# Designing a minibinder for a BPL/LPL catalytic domain

The target is a BPL/LPL catalytic domain-containing protein from Verrucomicrobiota.

Target sequence: MFDTTKRLFAAFDVYHDTVPHSAAMNMAIDEALLEYATVPAIRFYRWHSPALSFGYFGKFRDVVDYVSTRHLVRRWTGGGMVFHGEDLTYSIVIPANDTVFGASSASIYEKVHRALVDALSKIGKCAVVARGIDPGGIVAATRTAVTVSGYNCFANPVRADVMIGGRKIAGAAQRRTRRGLLQQGSIQGVDLGNGLAERFAEVLSANCSEREVAVKILNRARELAHCKYGTDAWLRKR

Starting binder: FFFFDFFSDFDGDEDDEDFEEFLDELEMIVDEFLAGKSPEEFEEDLEFLLDSYPNPSERYRKFFEEVIEELKKQGFDFDFEF

All structures and binding effects here are computed predictions, not measurements.

## Trial 1: Phe4→Trp, Leu34→Ile, Phe76→Met, Asp77→Glu

Binder Phe4 rests against target Gly102, Ala103, Ser104 and Arg176, while the other three contribute little contact. Which binds more strongly, this variant or the baseline, our best design so far?

Neither is predicted to lead, so the starting design stays. Trp4 keeps only Ala103 and Ser104, and Glu77 reaches target Tyr151, perhaps offsetting the loss.

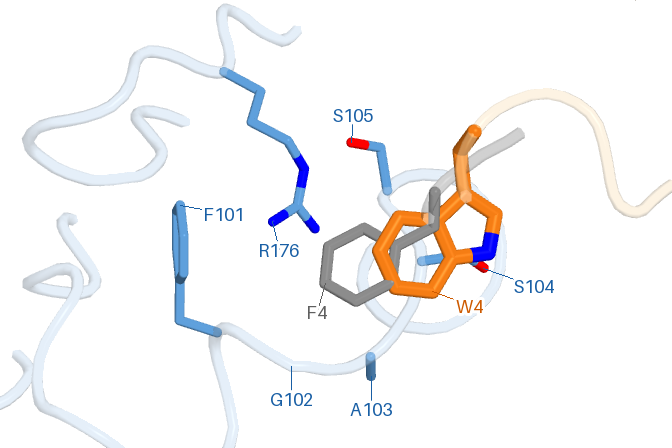
Phe4→Trp near target Ala103, Ser104 and Arg176, with the old side chain gray, the new one orange and target residues blue. Dashes in these pictures mark polar contacts in a single prediction; some don't hold up in repeat predictions, and the text doesn't count them.

## Trial 2: Glu20→Gln, Glu32→Arg, Asp45→Glu

Glu20 touches target Arg178, Glu32 hydrogen-bonds to the target's Gly79 backbone, and Asp45 forms a salt bridge with target Arg238. How should this variant rank?

Far below the baseline in predicted binding, with no reliable placement on the target. Removing acids and adding arginine probably suits this arginine-rich surface poorly.

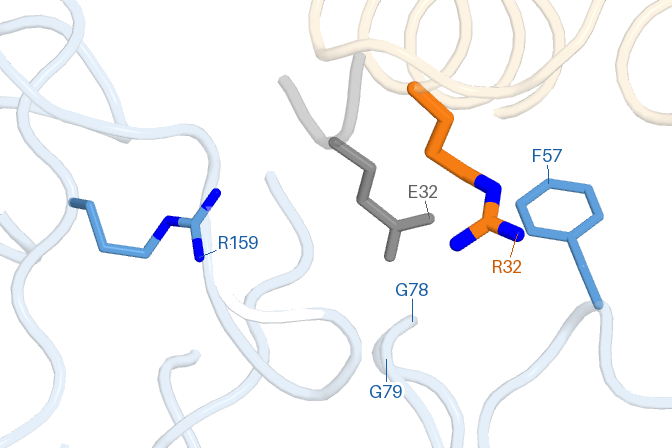
Glu32→Arg beside target Gly78, Gly79 and Arg159.

## Trial 3: Phe4→Thr, Glu25→Phe, Leu34→Phe

Phe4 lies along the target's Gly102–Ser104 stretch. Glu25 hydrogen-bonds to target Tyr56 and pairs with Arg175. What do these substitutions do to binding?

It is predicted to weaken. Thr4 and Phe34 sit clear of the target. Phe25 touches the same neighbors as glutamate but can form neither polar bond, a plausible cost.

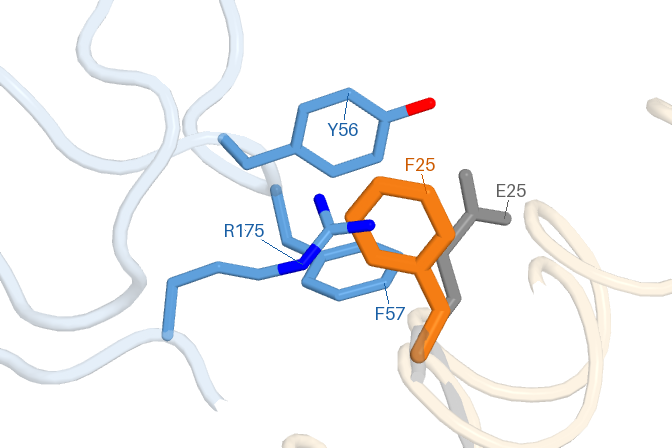
Glu25→Phe among target Tyr56, Phe57 and Arg175.

## Trial 4: Phe1→Arg, Met28→Asp, Glu32→Gln, Gln74→His

Met28 nestles among target Tyr56, Phe57, Thr77, Gly78 and Arg175, one helical turn from Glu32. Would ordering this variant give a better binder?

No, a much worse one is predicted. The binder docks differently, with Asp28 bridging to target Arg238. A short, charged side chain probably cannot fill methionine's niche, though Glu32's hydrogen bond also disappears.

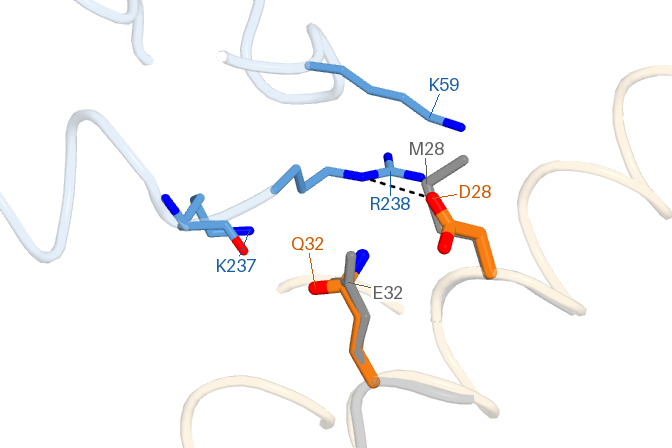
Met28→Asp and Glu32→Gln near target Lys237 and Arg238, with the old binder overlaid on the new pose.

## Trial 5: Leu23→Glu, Glu32→Phe, Phe48→Trp

Glu32 bonds to the target's Gly79 backbone, and Phe48 leans on target Phe57 and Arg238. Does the variant or the baseline bind more strongly?

The baseline, by prediction. Trp48 adds target Tyr56 and Lys237, but Phe32's side chain cannot hydrogen-bond, and binder Phe4 and Asp24 lose contacts. Those losses may outweigh the larger ring.

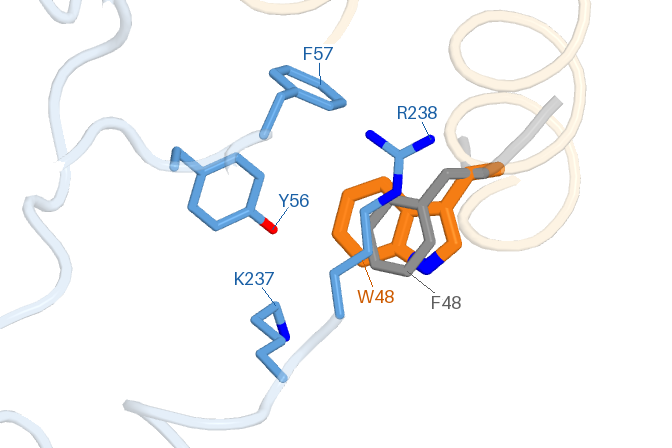
Phe48→Trp with target Tyr56, Phe57, Lys237 and Arg238.

## Trial 6: Glu25→Arg, Glu27→Asp, Asp31→Ala, Leu34→Ile

Glu25 pairs with target Arg175, while the other three only graze the target. Where should this variant rank?

Far below the baseline, the prediction says. Arg25 still hydrogen-bonds to target Tyr56 but puts a positive charge beside Arg175. Repulsion is the likely problem, and binder Phe4 also loses most of its hold.

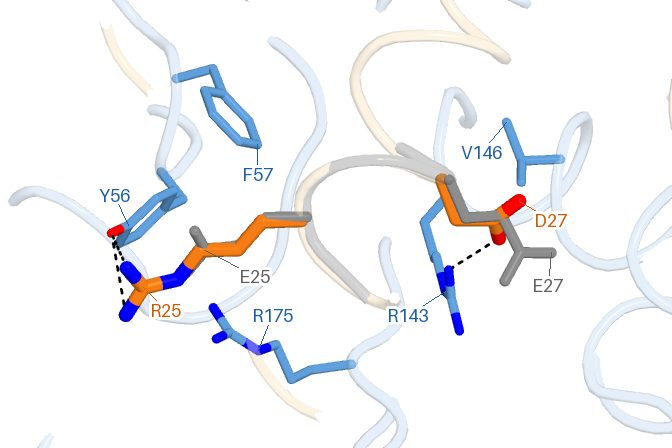
Glu25→Arg and Glu27→Asp near target Tyr56, Arg143 and Arg175, with the old binder overlaid on the new pose.

## Trial 7: Phe10→Trp, Gln74→Ile, Asp77→Pro

Phe10 brushes target Arg178, and Gln74 and Asp77 have no lasting partner. What happens to binding?

It is predicted to stay about the same, so the baseline stands. Ile74 meets target Val139, but this peripheral hydrophobic contact seems to add little.

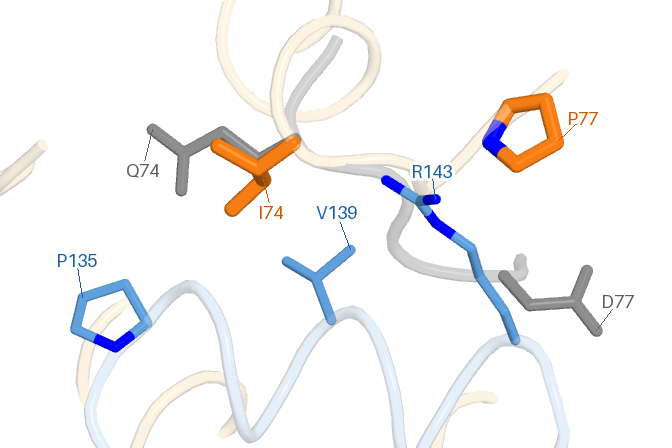
Gln74→Ile and Asp77→Pro near target Pro135, Val139 and Arg143.

## Trial 8: Glu20→Asp, Asp45→Pro, Phe76→Asn

Glu20 touches target Arg178, and Asp45, in the binder's third helix, contacts target Phe57 and Arg238. Would this order bring a better binder?

No, a far weaker one is expected. Asp20 hardly reaches Arg178, and Pro45 keeps Phe57 but loses the salt bridge. Proline, lacking a backbone NH, may also strain the helix.

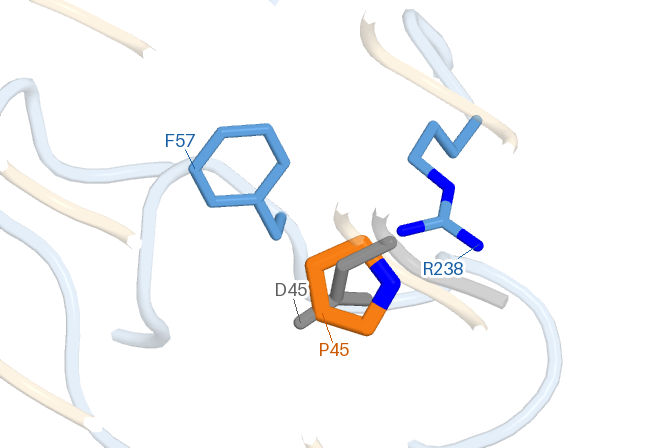
Asp45→Pro beside target Phe57 and Arg238.

## Trial 9: Phe1→Ile, Phe4→Gly, Glu44→Asp

Phe4 covers target Gly102–Ser104, and Glu44 forms a salt bridge with target Lys59. Which is stronger, variant or baseline?

They look equivalent in the prediction, and the baseline stays. Gly4 loses contact, while Asp44 bridges to both Lys59 and Arg238. Either Phe4 is dispensable or the extra bridge compensates.

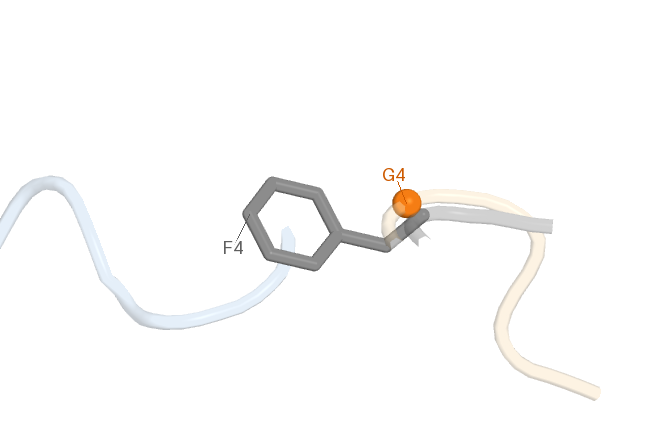
Phe4→Gly, with the old binder overlaid on the new pose and no target residue near enough to draw.

## Trial 10: Glu20→Ser, Glu32→Asn, Phe48→Leu

These residues meet target Arg178, Gly79 and Phe57, respectively. How does the variant rank?

Far below the baseline in predicted binding, and without a trustworthy docking. Two acids and an aromatic ring vanish together, so no single loss can be blamed.

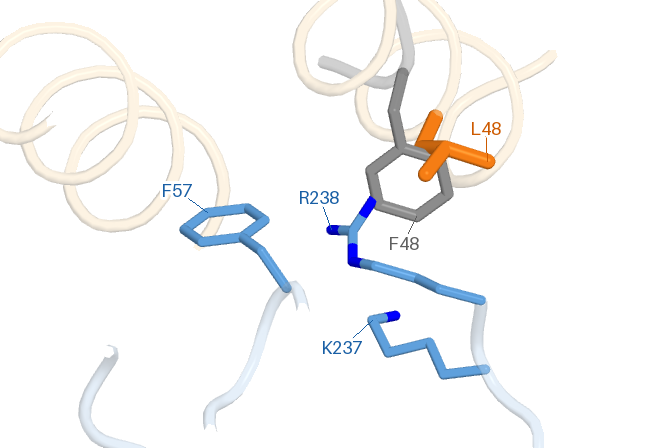
Phe48→Leu near target Phe57, Lys237 and Arg238.

## Trial 11: Glu21→Asp, Asp24→Asn, Glu27→Pro, Phe48→Leu

Asp24 touches target Thr177 and Phe48 touches target Phe57 and Arg238, while both glutamates sit at the interface's edge. What is the consequence for binding?

Predicted binding drops sharply, and no convincing complex emerges. Pro27 may disrupt the binder's second helix, although Leu48 is also suspect, having appeared in trial 10.

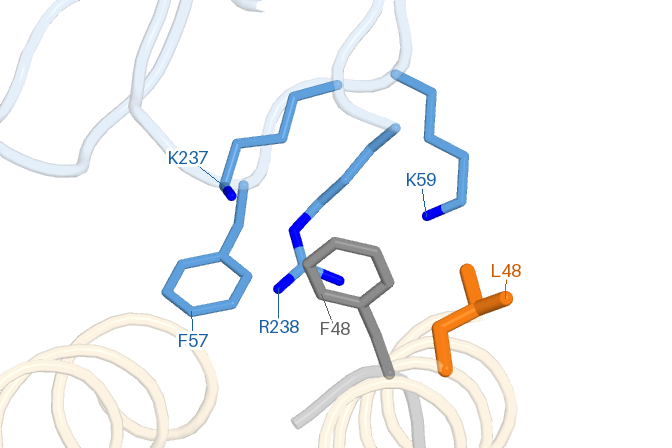
Phe48→Leu with target Phe57, Lys59, Lys237 and Arg238.

## Trial 12: Phe2→Glu, Glu25→Asp, Leu34→Tyr

Phe2 has no target partner, Glu25 bonds to target Tyr56 and Arg175, and Leu34 grazes target Pro157. Would ordering this give a better binder?

Yes, by prediction, and it becomes the baseline. Asp25 preserves both bonds with a shorter, less flexible side chain. Tyr34 skims target Phe154, Asn156 and Pro157, and Glu2, though unpaired, may complement the target's positive surface. Their shares cannot be separated.

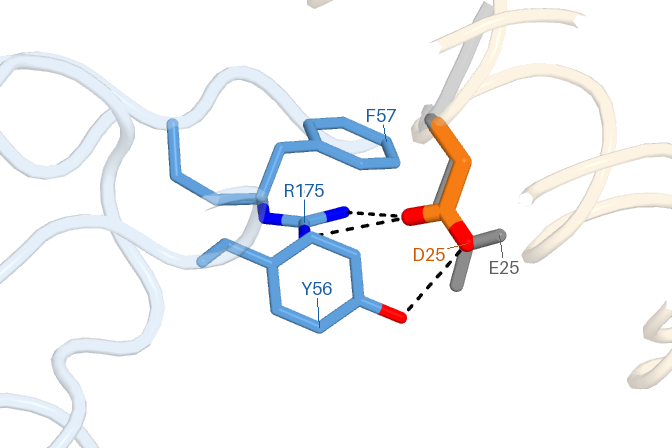
Glu25→Asp among target Tyr56, Phe57 and Arg175.

## Trial 13: Phe4→Gln, Asp24→Trp, Gly75→Tyr, Phe76→Tyr

In the new baseline, Asp24 pairs with target Arg178, Phe76 rests on target Tyr151, and Phe4 keeps its contacts. Which design binds more strongly?

The baseline is predicted to. The variant adopts another orientation, with Trp24 against target Phe101 and Arg176–Arg178, and positions 4 and 76 disengaged. Bulk apparently fails to repay the lost salt bridge and ring contacts.

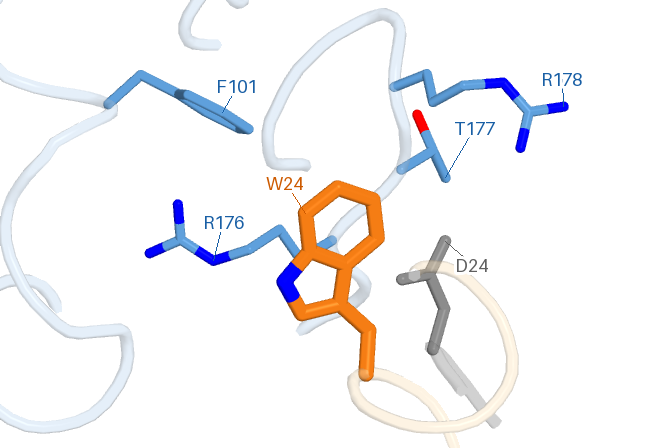
Asp24→Trp near target Phe101 and Arg176–Arg178, with the old binder overlaid on the new pose.

## Trial 14: Glu27→Ile, Ala35→Gly, Glu44→Arg, Phe76→Leu

Ala35 touches target Arg159, Glu44 pairs with target Lys59, and Phe76 meets target Tyr151. Where does this variant rank?

Far below the baseline in the prediction. Arg44 keeps a backbone hydrogen bond to target Arg238 but likely repels Lys59. Leu76 loses Tyr151, and Gly35, despite a backbone bond to Arg159, may loosen its helix.

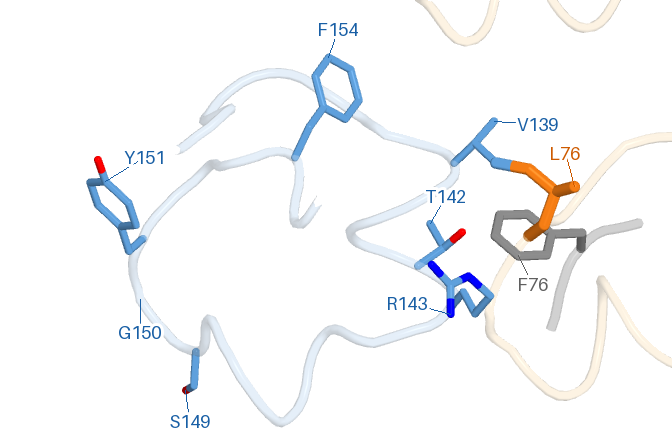
Phe76→Leu near target Val139, Tyr151 and Phe154.

## Trial 15: Asp24→Ser, Phe48→Ala, Gln74→Asn

Asp24 pairs with target Arg178, and Phe48 lies against target Phe57, Lys237 and Arg238. How does binding respond?

It is predicted to weaken greatly. Ser24 hydrogen-bonds to target Arg175 and the Arg176 backbone, but Ala48 only grazes Arg238. The missing ring and Arg178 bridge probably outweigh the new bonds.

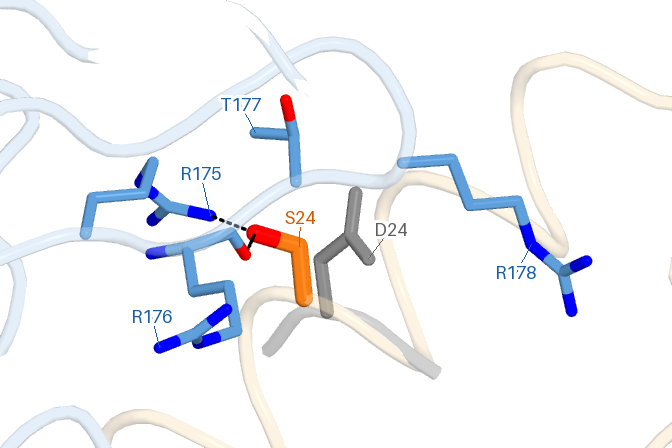
Asp24→Ser beside target Arg175–Arg178.

## Trial 16: Phe4→Tyr, Gly75→Arg, Phe76→Met

Phe4 touches target Gly102–Ser104 and Arg176, Gly75 has no partner, and Phe76 touches target Tyr151. Is this a better binder to order?

No, a worse one is predicted. None of the new residues holds the target. Since Gly4 and Met76 each appeared in level variants earlier, lost contacts explain this only partly.

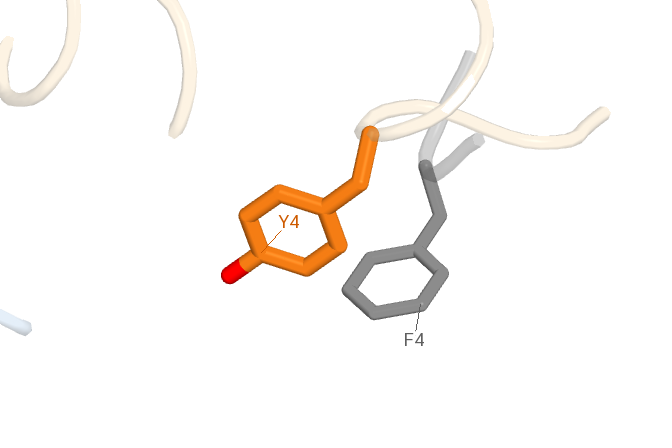
Phe4→Tyr, with the old binder overlaid on the new pose and no target residue within drawing range.

## Trial 17: Phe1→Met, Phe4→Gly, Asp31→Glu, Glu32→Gln

Phe4 lies on target Gly102–Ser104, Asp31 grazes target Ser105, and Glu32 bonds to the target's Gly79 backbone. Which is stronger, variant or baseline?

The baseline, by a wide predicted margin. Glu31 gains a hydrogen bond to Ser105, but Gln32 loses the one to Gly79. As Gly4 was tolerated in trial 9, suspicion falls on position 32, where a carboxylate probably accepts that bond better than an amide.

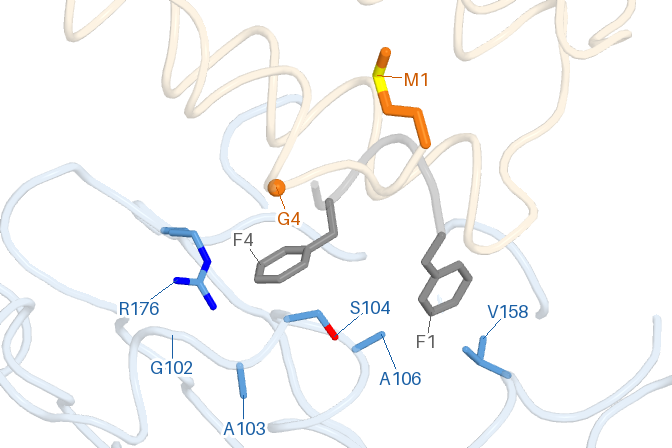
Phe4→Gly and Phe1→Met near target Gly102–Ser104 and Arg176.

## Trial 18: Leu23→Ile, Phe48→Tyr, Leu71→Phe, Phe76→Ile

Phe48 touches target Phe57, Lys237 and Arg238, Phe76 touches target Tyr151, and the leucines make little or no contact. How should this variant rank?

Above the baseline in predicted binding, so it is carried forward. Tyr48 keeps its ring against Phe57 and Arg238 and adds hydrogen bonding to Lys237, including its backbone. That is the likeliest gain, though binder Pro39 also reaches target Phe154. Ile76 gives up Tyr151.

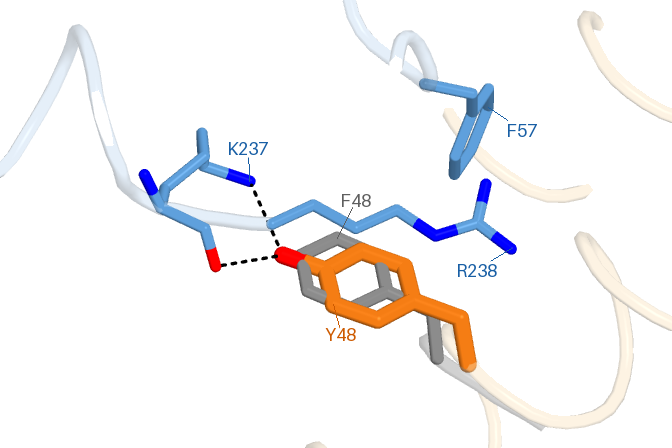
Phe48→Tyr with target Phe57, Lys237 and Arg238.

## What the target wants

The best design combines the substitutions of trials 12 and 18, and is predicted to bind more strongly than the start.

Final binder: FEFFDFFSDFDGDEDDEDFEEFIDDLEMIVDEFYAGKSPEEFEEDLEYLLDSYPNPSERYRKFFEEVIEEFKKQGIDFDFEF

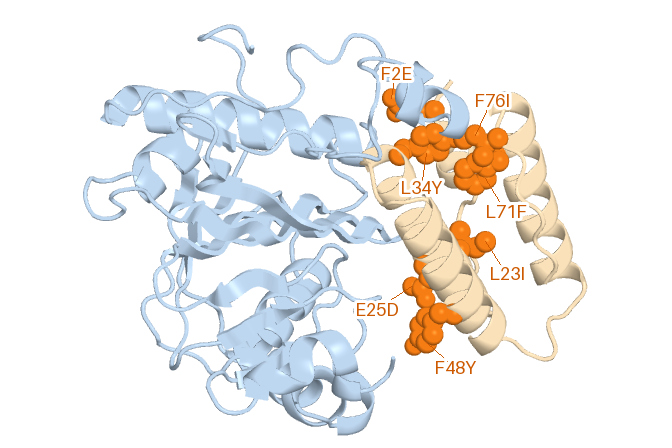
The final complex, with the target pale blue, the binder pale orange and side chains changed from the start as orange spheres.

Every trial changes several residues, so these preferences are inferences. The predictions favor a hydrophobic center, with binder Met28 and Ile29 against target Phe57, surrounded by acids. Binder position 25 suits aspartate, serving target Tyr56 and Arg175. Position 32 suits glutamate for the target's Gly79 backbone, and every variant replacing it ranks lower. Acids at 44 and 45 pair with target Lys59 and Arg238, while those at 20 and 24 face the target's Thr177–Arg179 stretch.

Binder position 48 favors an aromatic ring, with tyrosine adding hydrogen bonds. Phe4 offers a secondary contact that is not always needed.

The predictions disfavor positive charges at 25, 32 or 44, a charged residue at 28, smaller side chains at 48, and prolines within the interface helices.